The target is a DUF4352 domain-containing protein from the Bacillaceae, possibly a single domain of a larger chain. The site lies mostly on its strands and combines greasy, aromatic side chains with a few charged ones. The binder is a nanobody, numbered sequentially along its chain rather than by an antibody scheme. All structures and binding effects here are predictions and could be mistaken.

Target sequence: MALKKYNSSNKEKKLTMEVHHFIKDNKVYIECIVTPDFQFNKGTTKKEGKGYLEVYNNGKKLDEFTSGAFILTNLPKGKNKIDIMLKYNDKSDYGLVKSFTVELD

Starting nanobody: QVQLVESGGGLVQPGRSLRLSCAASGYPVGNLLTAWYRQAPGKQRELVASIFNADSIDYADSVKGRFTISRDNGKNTVYLQMNSLKPEDTAVYYCNVGIKGYWGQGTQVTVSS

Folding the sequences together gives this model.
Amino acid sequence: MALKKYNSSNKEKKLTMEVHHFIKDNKVYIECIVTPDFQFNKGTTKKEGKGYLEVYNNGKKLDEFTSGAFILTNLPKGKNKIDIMLKYNDKSDYGLVKSFTVELD
Amino acid sequence: QVQLVESGGGLVQPGRSLRLSCAASGYPVGNLLTAWYRQAPGKQRELVASIFNADSIDYADSVKGRFTISRDNGKNTVYLQMNSLKPEDTAVYYCNVGIKGYWGQGTQVTVSS
Repeated sequence: MALKKYNSSNKEKKLTMEVHHFIKDNKVYIECIVTPDFQFNKGTTKKEGKGYLEVYNNGKKLDEFTSGAFILTNLPKGKNKIDIMLKYNDKSDYGLVKSFTVELD
Repeated sequence: QVQLVESGGGLVQPGRSLRLSCAASGYPVGNLLTAWYRQAPGKQRELVASIFNADSIDYADSVKGRFTISRDNGKNTVYLQMNSLKPEDTAVYYCNVGIKGYWGQGTQVTVSS
């Protein structure tokens, strides 16, 4: 018996965001994993399950990324608090933020 | 959950080429660190090549100029083109995806006359 029991779930899909990083040559390599069914994209309209990342360094906006794997360069010496925020393409918030601190030489 | 299937290994003569493939499902590899490692008998697993994004590709010194890592995001597949193979390249080759690391089952490459 083939079973087809899907597609009418009443459960709202809730996005989760994981961030992993490492440092190499004073650059911060970042991997941001958003699940389930999320797609990073470039656009201007709000669409559920699509969006981009805004990245902050010590409270100041550093850059925007439309890919989950990216590198931060030219960060100042010393303590850097990195905040990564998931955004809809109309710049409204998903409400997901992950933060970490790195010390650079 | 990411699943990885490696293929393309085999037995070849020195100087020949092989192309390894790592087909991924469950998450887009274009958003993840992707790498090939190899492990020869009795040795530790070593990084062969990695690609983080188009501008961040690294190779072990022993394979520079001979091996090329690439990926096709439309097929969600990572490749390793291995040219000018040497007996020293004999190893099990593993695909590794993500900083926290999903591993494939490995594919044997044997370079022998």

At the start, the binder's CDR1 loop lies along target E31 and I33 and reaches S67 and G68. In CDR2, binder F52 rests on target Y29, I30, A69, F70 and I71, while binder D58 pairs with target K24. In CDR3, binder I99 sits against target H20, H21, F22 and E31. Every swap is in the binder, and each mutant is compared with the working design, the best one so far.

## Mutant 1: L33Y+F52Y

L33Y+F52Y may render the binder far less potent than the starting design. Originally, binder L33 hydrogen-bonds to target E31 through its backbone, and binder F52 covers the patch around target Y29 and F70. The mutant has no reliable modelled pose, so its contacts cannot be read and neither swap can be singled out. Both are dropped.

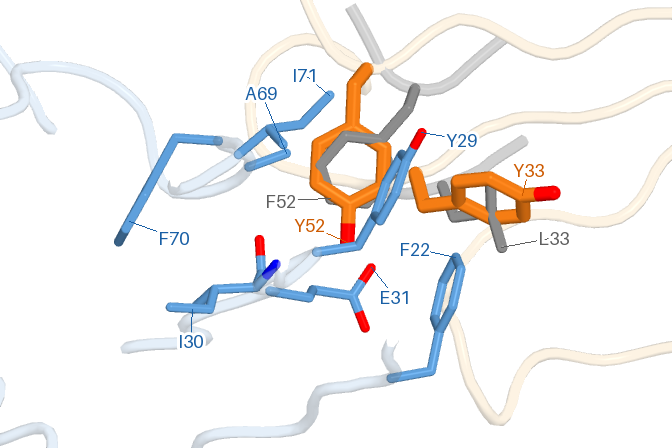
F52Y and L33Y near target F22, Y29, E31 and F70, with old side chains in gray, new ones in orange and target residues in blue. Each close-up shows one of several predicted models, with close polar atoms joined by dashes; the discussion ignores those that don't recur across predictions.

## Mutant 2: N31Y+S56D

For N31Y+S56D, the predicted result is a gain over the starting design. Binder N31 had hydrogen-bonded to target S67 and the G68 backbone. The larger tyrosine bonds to the target's C32 backbone and lies against F40, G68 and A69. In CDR2, where serine only grazed the surface, D56 hydrogen-bonds to target Y29. Binder Y27 loses its hold on target V34 and T35. Either swap could supply the gain, and both enter the working design.

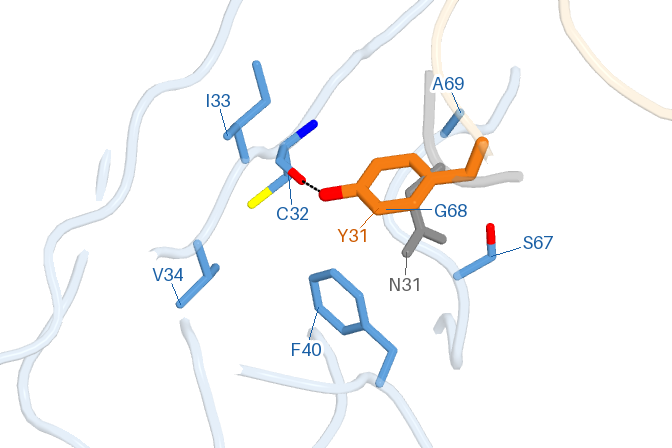
N31Y beside target C32, F40, S67, G68 and A69.

## Mutant 3: L33Y

In the modelled complex, L33Y is roughly affinity-neutral. Leucine and tyrosine make the same backbone hydrogen bond to target E31, which plausibly explains why the side chain matters little. This casts suspicion on F52Y in mutant 1, although the background has since changed. The working design keeps L33.

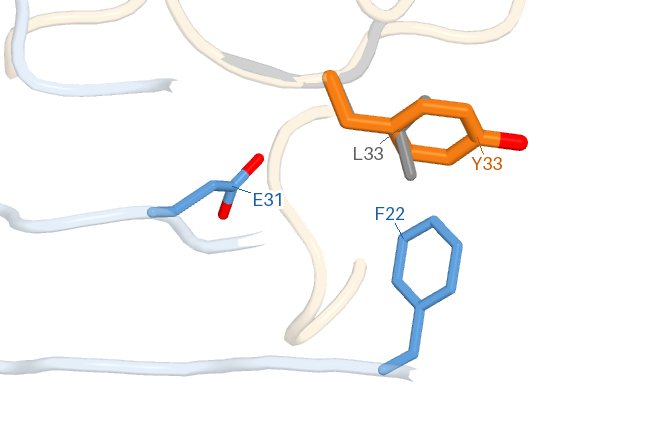
L33Y with target F22 and E31.

## Mutant 4: L32G

The prediction for L32G places it above the working design. Binder L32 had pressed against target E31 and I33, whereas glycine only brushes E31 and A69. Its neighbours make up the contact: binder Y27 now hydrogen-bonds to target E31, and binder Y31 meets target I33. Removing the side chain may give CDR1 the room or flexibility to settle better. G32 is carried forward.

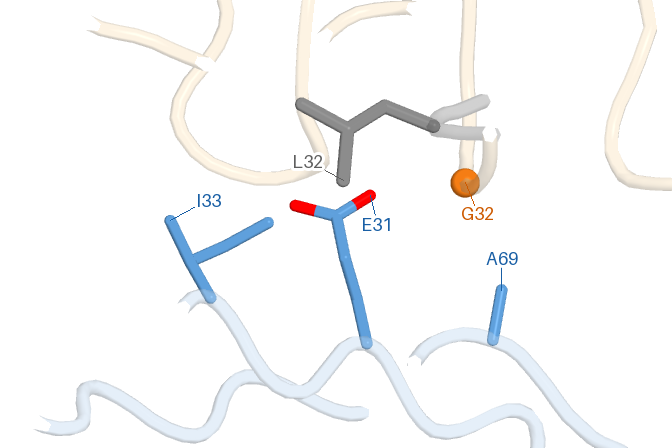
L32G with target E31, I33 and A69.

## Mutant 5: Y27W+Y31K

The affinity of Y27W+Y31K is estimated to be higher than that of the working design. Tryptophan gives up the tyrosine's hydrogen bond to target E31 but lays its broad ring against both E31 and I33. Binder K31 abandons the tyrosine's contacts and only skims target S67 and A69.

Meanwhile, binder N53 gains contact with target A69, including a hydrogen bond to its backbone, and binder F52 reaches target E31. The gain may come from this resettling across CDR1 and CDR2, but it cannot be divided between the swaps. Both are kept.

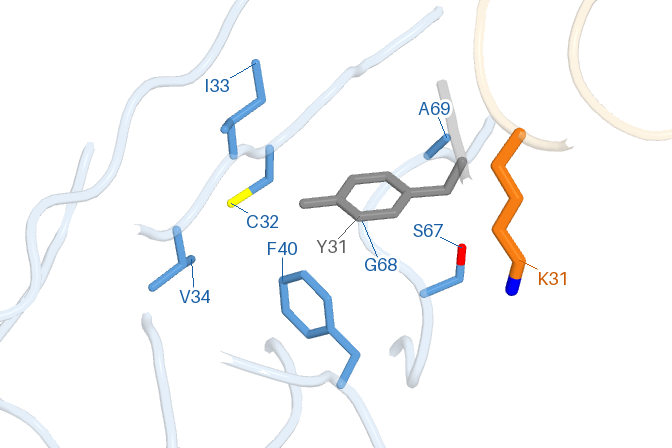
Y31K near target I33, F40, S67, G68 and A69.

## Mutant 6: W27K+D58Q

The binder with W27K+D58Q is expected to fall far short of the working design. Binder K27 leaves the tryptophan's place on target E31 and I33 for a salt bridge with E18, while binder K100 loses its own bridge to that glutamate. Neutral Q58 cannot replace the aspartate's charge pairing with target K24. The new salt bridge seems poor compensation for an aromatic contact and established ion pairs. Neither swap stays.

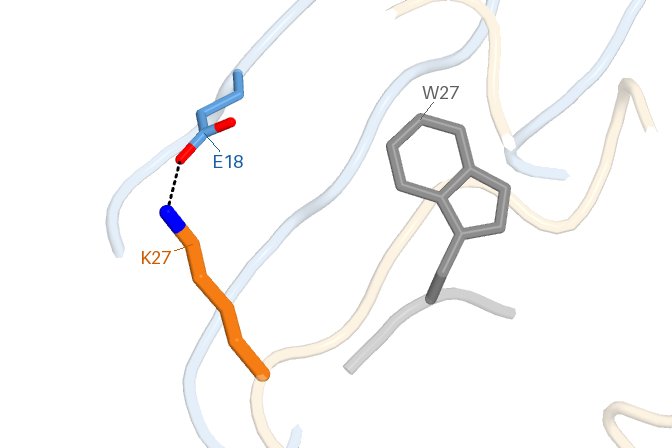
W27K and target E18, with the old binder laid onto the new pose.

## Mutant 7: G32A+F52L

G32A+F52L may leave the binder much less potent than the working design. No dependable pose emerges. Alanine adds a methyl group where binder G32 lay near target E31 and A69, and leucine removes the flat ring that covered target Y29, F70 and I71. Either could disturb the fit, and both are discarded.

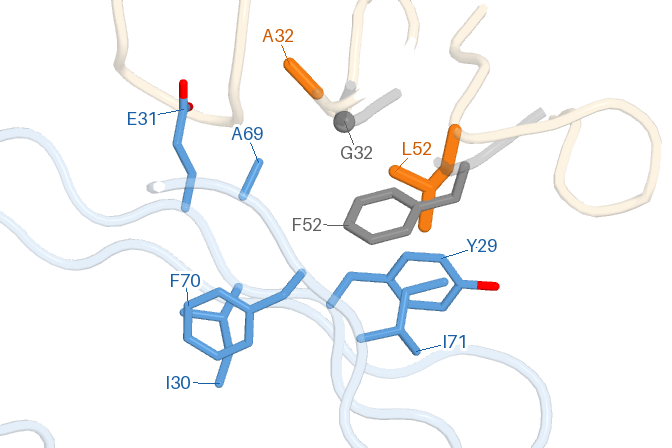
F52L and G32A near target Y29, E31, A69, F70 and I71.

## Mutant 8: I57T

For I57T, predicted binding is about on par with the working design. Binder I57, in CDR2, has no lasting contact with the target, and threonine only grazes target K24. Binder F52 slips off target E31 at no evident cost. Position 57 appears peripheral, and it remains isoleucine.

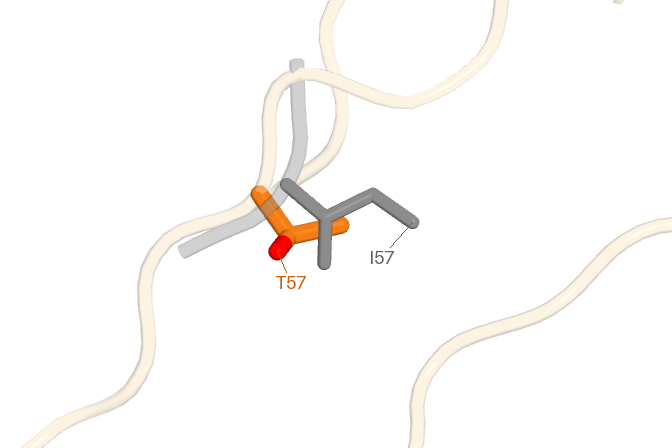
I57T, with no target residue close enough to be drawn.

## Mutant 9: K31N

In complex with the target, K31N is predicted to reduce affinity. This swap restores the starting residue, but its original hydrogen bonds do not return: like lysine, it merely skims target S67 and A69. Elsewhere, binder W27 and F52 lose contact with target E31, and binder N53 loses its bond to the A69 backbone. Lysine may therefore help indirectly, through how the loops sit. K31 stays.

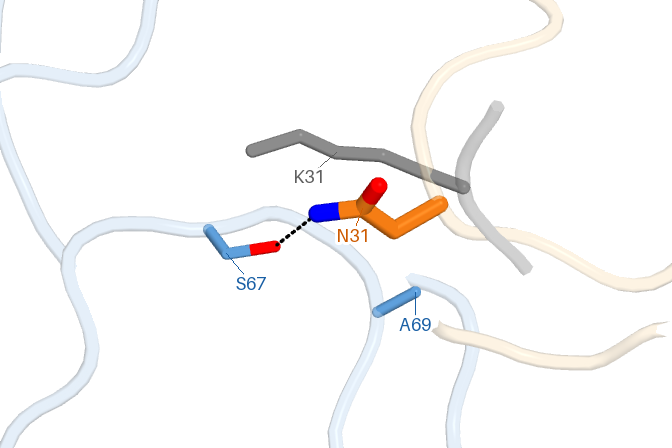
K31N with target S67 and A69.

## Mutant 10: N53T+I99L

The calculation puts N53T+I99L far below the working design. Binder T53 loses the asparagine's hydrogen bond to the target's A69 backbone and hardly reaches that residue. Binder L99 keeps all the isoleucine's partners, while binder D56 loses a salt bridge it had been making with target K24. The contacts point toward CDR2, though a subtler misfit of leucine cannot be excluded. Both swaps are dropped.

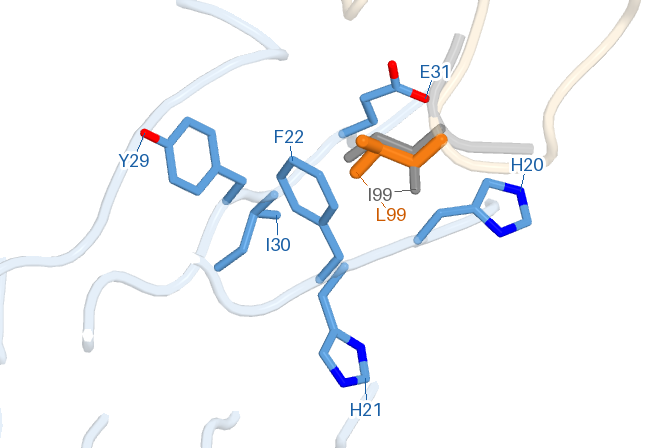
I99L against target H20, H21, F22, I30 and E31.

## Mutant 11: F52V+N53Y

The affinity of F52V+N53Y is estimated to be much lower than that of the working design. There is no trustworthy pose to inspect. Valine is probably too short to span the target's Y29 and F70 patch as phenylalanine does, and tyrosine may be too bulky where binder N53 met target A69. These explanations cannot be separated, and neither swap is kept.

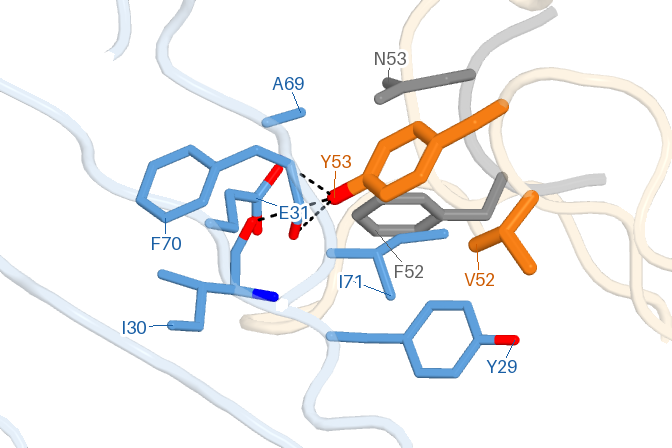
F52V and N53Y near target Y29, A69, F70 and I71.

## Mutant 12: G32R+I99G

The binder with G32R+I99G is predicted to underperform the working design by a wide margin. Its pose is too uncertain to yield contacts. Arginine puts a long side chain close to target E31 and A69, while glycine strips away the one that filled the surface by target H20, H21 and F22. Either could be costly, and the working design is unchanged.

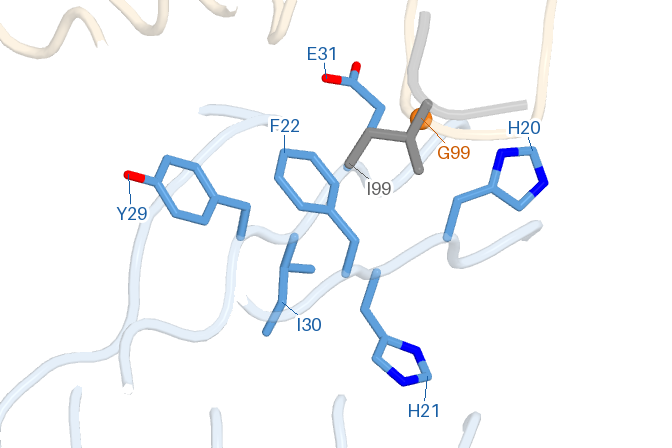
I99G near target H20, H21, F22, I30 and E31.

## Mutant 13: L33F+F52Y

L33F+F52Y may make the binder far less potent than the working design. Binder F33 keeps the backbone bond to target E31 and adds contact with F22. Binder Y52 retains most of the phenylalanine's partners, loses E31, and hydrogen-bonds to the backbones of target I30 and F70.

These added contacts do not explain the loss. Since an aromatic residue at binder position 33 was tolerated earlier, Y52 is the likelier cause, perhaps because its hydroxyl is costly to bury or shifts the ring. Neither swap is carried forward.

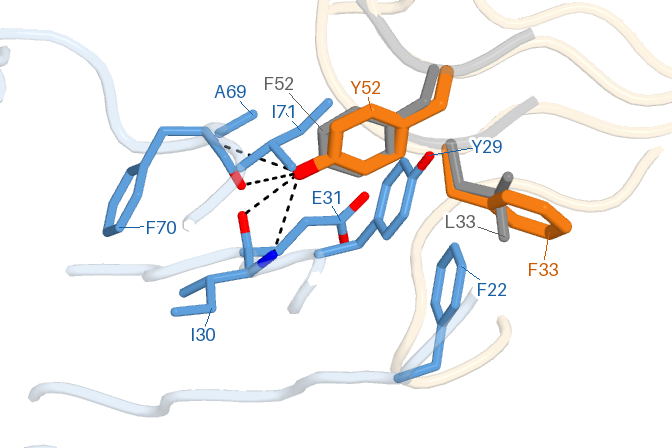
F52Y and L33F with target F22, Y29, I30, E31 and F70.

## Mutant 14: P28D+T34S

For P28D+T34S, the computed result is a gain over the working design. Neither binder position touches the target steadily, before or after, so contacts offer no explanation. Both lie in CDR1, and replacing a rigid proline or a branched threonine could alter the loop's preferred shape. Both swaps join the working design.

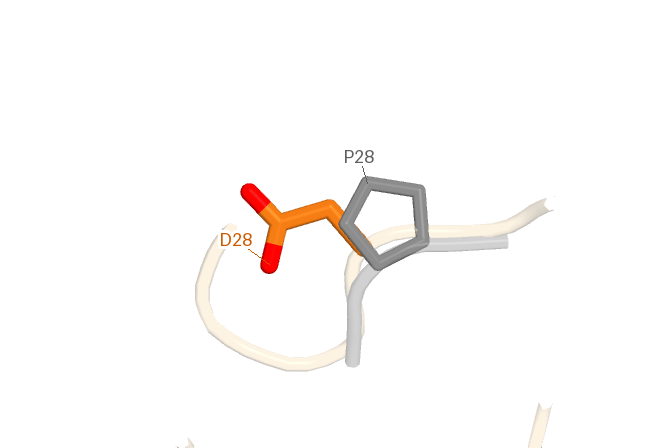
P28D, with no target residue near enough to be drawn.

## Mutant 15: D56A+G98N

In the modelled complex, D56A+G98N sharply reduces affinity. No credible pose is found. Alanine cannot reproduce binder D56's salt bridge to target K24 or its hydrogen bond to Y29. In CDR3, asparagine adds bulk where binder G98 passed close to target E31. Either may be responsible, and both are dropped.

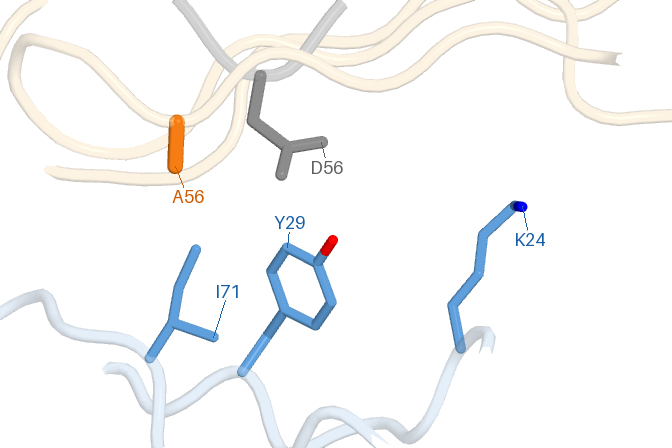
D56A with target K24, Y29 and I71.

## Mutant 16: I99Y

The prediction for I99Y puts it far beneath the working design. Binder I99 nestles among target H20, H21, F22, I30 and E31. Tyrosine keeps the backbone bond to E31, but its side chain rests only on F22. Next door, binder K100 loses both its salt bridge to target E18 and its contact with H20. The ring seems too large for this spot and probably displaces CDR3. I99 stays.

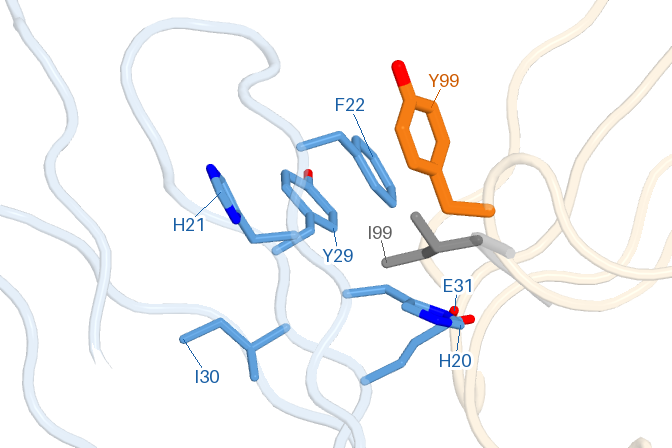
I99Y against target H20, H21, F22, I30 and E31.

## Mutant 17: G32R

The affinity of G32R is estimated to be far lower than that of the working design. Arginine reaches target E31, which glycine only brushed, but forms no salt bridge with it. Binder W27 loses its contact with that glutamate, and binder N53 comes away from target A69. As with the original leucine, a side chain here seems to obstruct its neighbours. This swap alone could account for the loss in mutant 12. G32 stays.

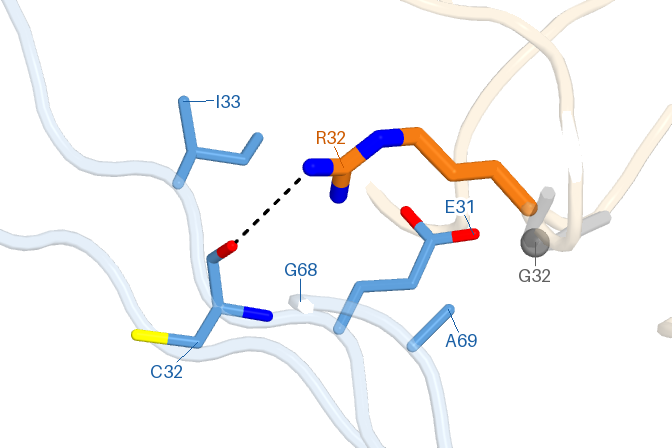
G32R near target E31, C32, I33, G68 and A69.

## Mutant 18: F52Y+G98K

The binder with F52Y+G98K is expected to bind much more weakly than the working design. Its placement is too uncertain for contacts to be assigned. Tyrosine again adds a hydroxyl to binder F52's ring, and lysine could crowd the spot where binder G98 approaches target E31. Every mutant containing F52Y fares badly, though none tests it alone. Both swaps are discarded.

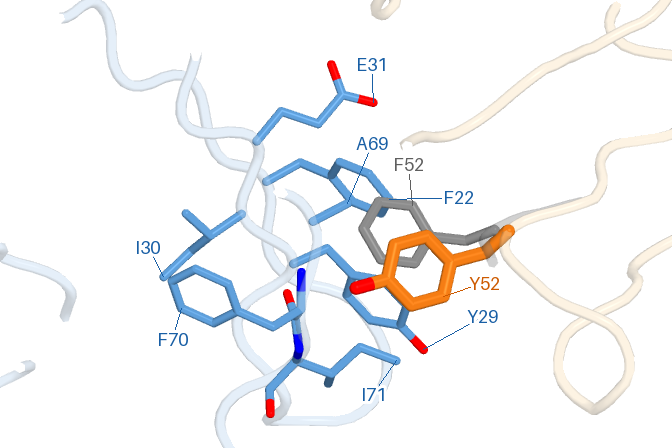
F52Y near target Y29, I30, A69, F70 and I71, with the mutant laid onto the earlier design's pose.

## What the target wants

The best design overall is mutant 14, which carries Y27W+P28D+N31K+L32G+T34S+S56D. It is predicted to bind far better than the starting nanobody, and its interface is modelled with confidence.

Final nanobody: QVQLVESGGGLVQPGRSLRLSCAASGWDVGKGLSAWYRQAPGKQRELVASIFNADDIDYADSVKGRFTISRDNGKNTVYLQMNSLKPEDTAVYYCNVGIKGYWGQGTQVTVSS

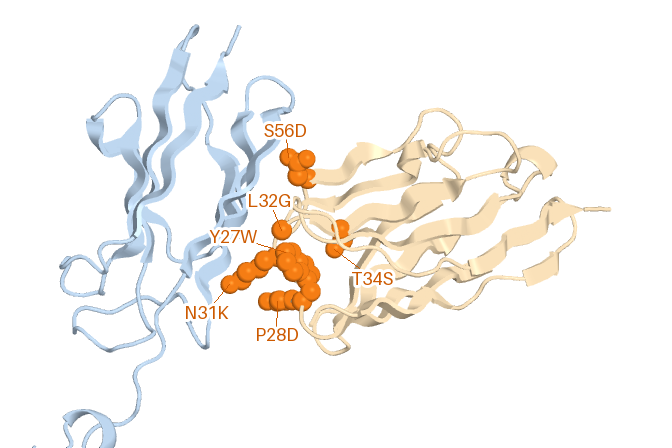
The whole final complex, with the target in pale blue, the binder in pale orange and side chains that differ from the start as orange spheres.

The predictions favor a hydrophobic centre: a compact, branched I99 on the binder against target H20, H21 and F22, a plain phenyl ring at binder position 52 over target Y29, A69, F70 and I71, and a broad aromatic W27 on target E31 and I33. The backbones of binder L33 and I99 hydrogen-bond to target E31.

Around this centre, the favored design pairs binder D56 and D58 with target K24, binder K100 with target E18, and binder N53 with the target's A69 backbone. Support for F52, W27, N53 and the aspartates comes from paired swaps, so their individual shares are uncertain. In the binder's CDR1, the predictions prefer glycine at 32 and lysine over asparagine at 31, with D28 and S34 helping as a pair. Binder positions 33 and 57 each tolerate the swap tried alone there.

The predictions argue most clearly against a bulky side chain at binder position 32 and tyrosine at 99. Replacing F52 or enlarging G98 also looks risky. Above all, they disfavor adding a contact at one position at the expense of its neighbours' fit.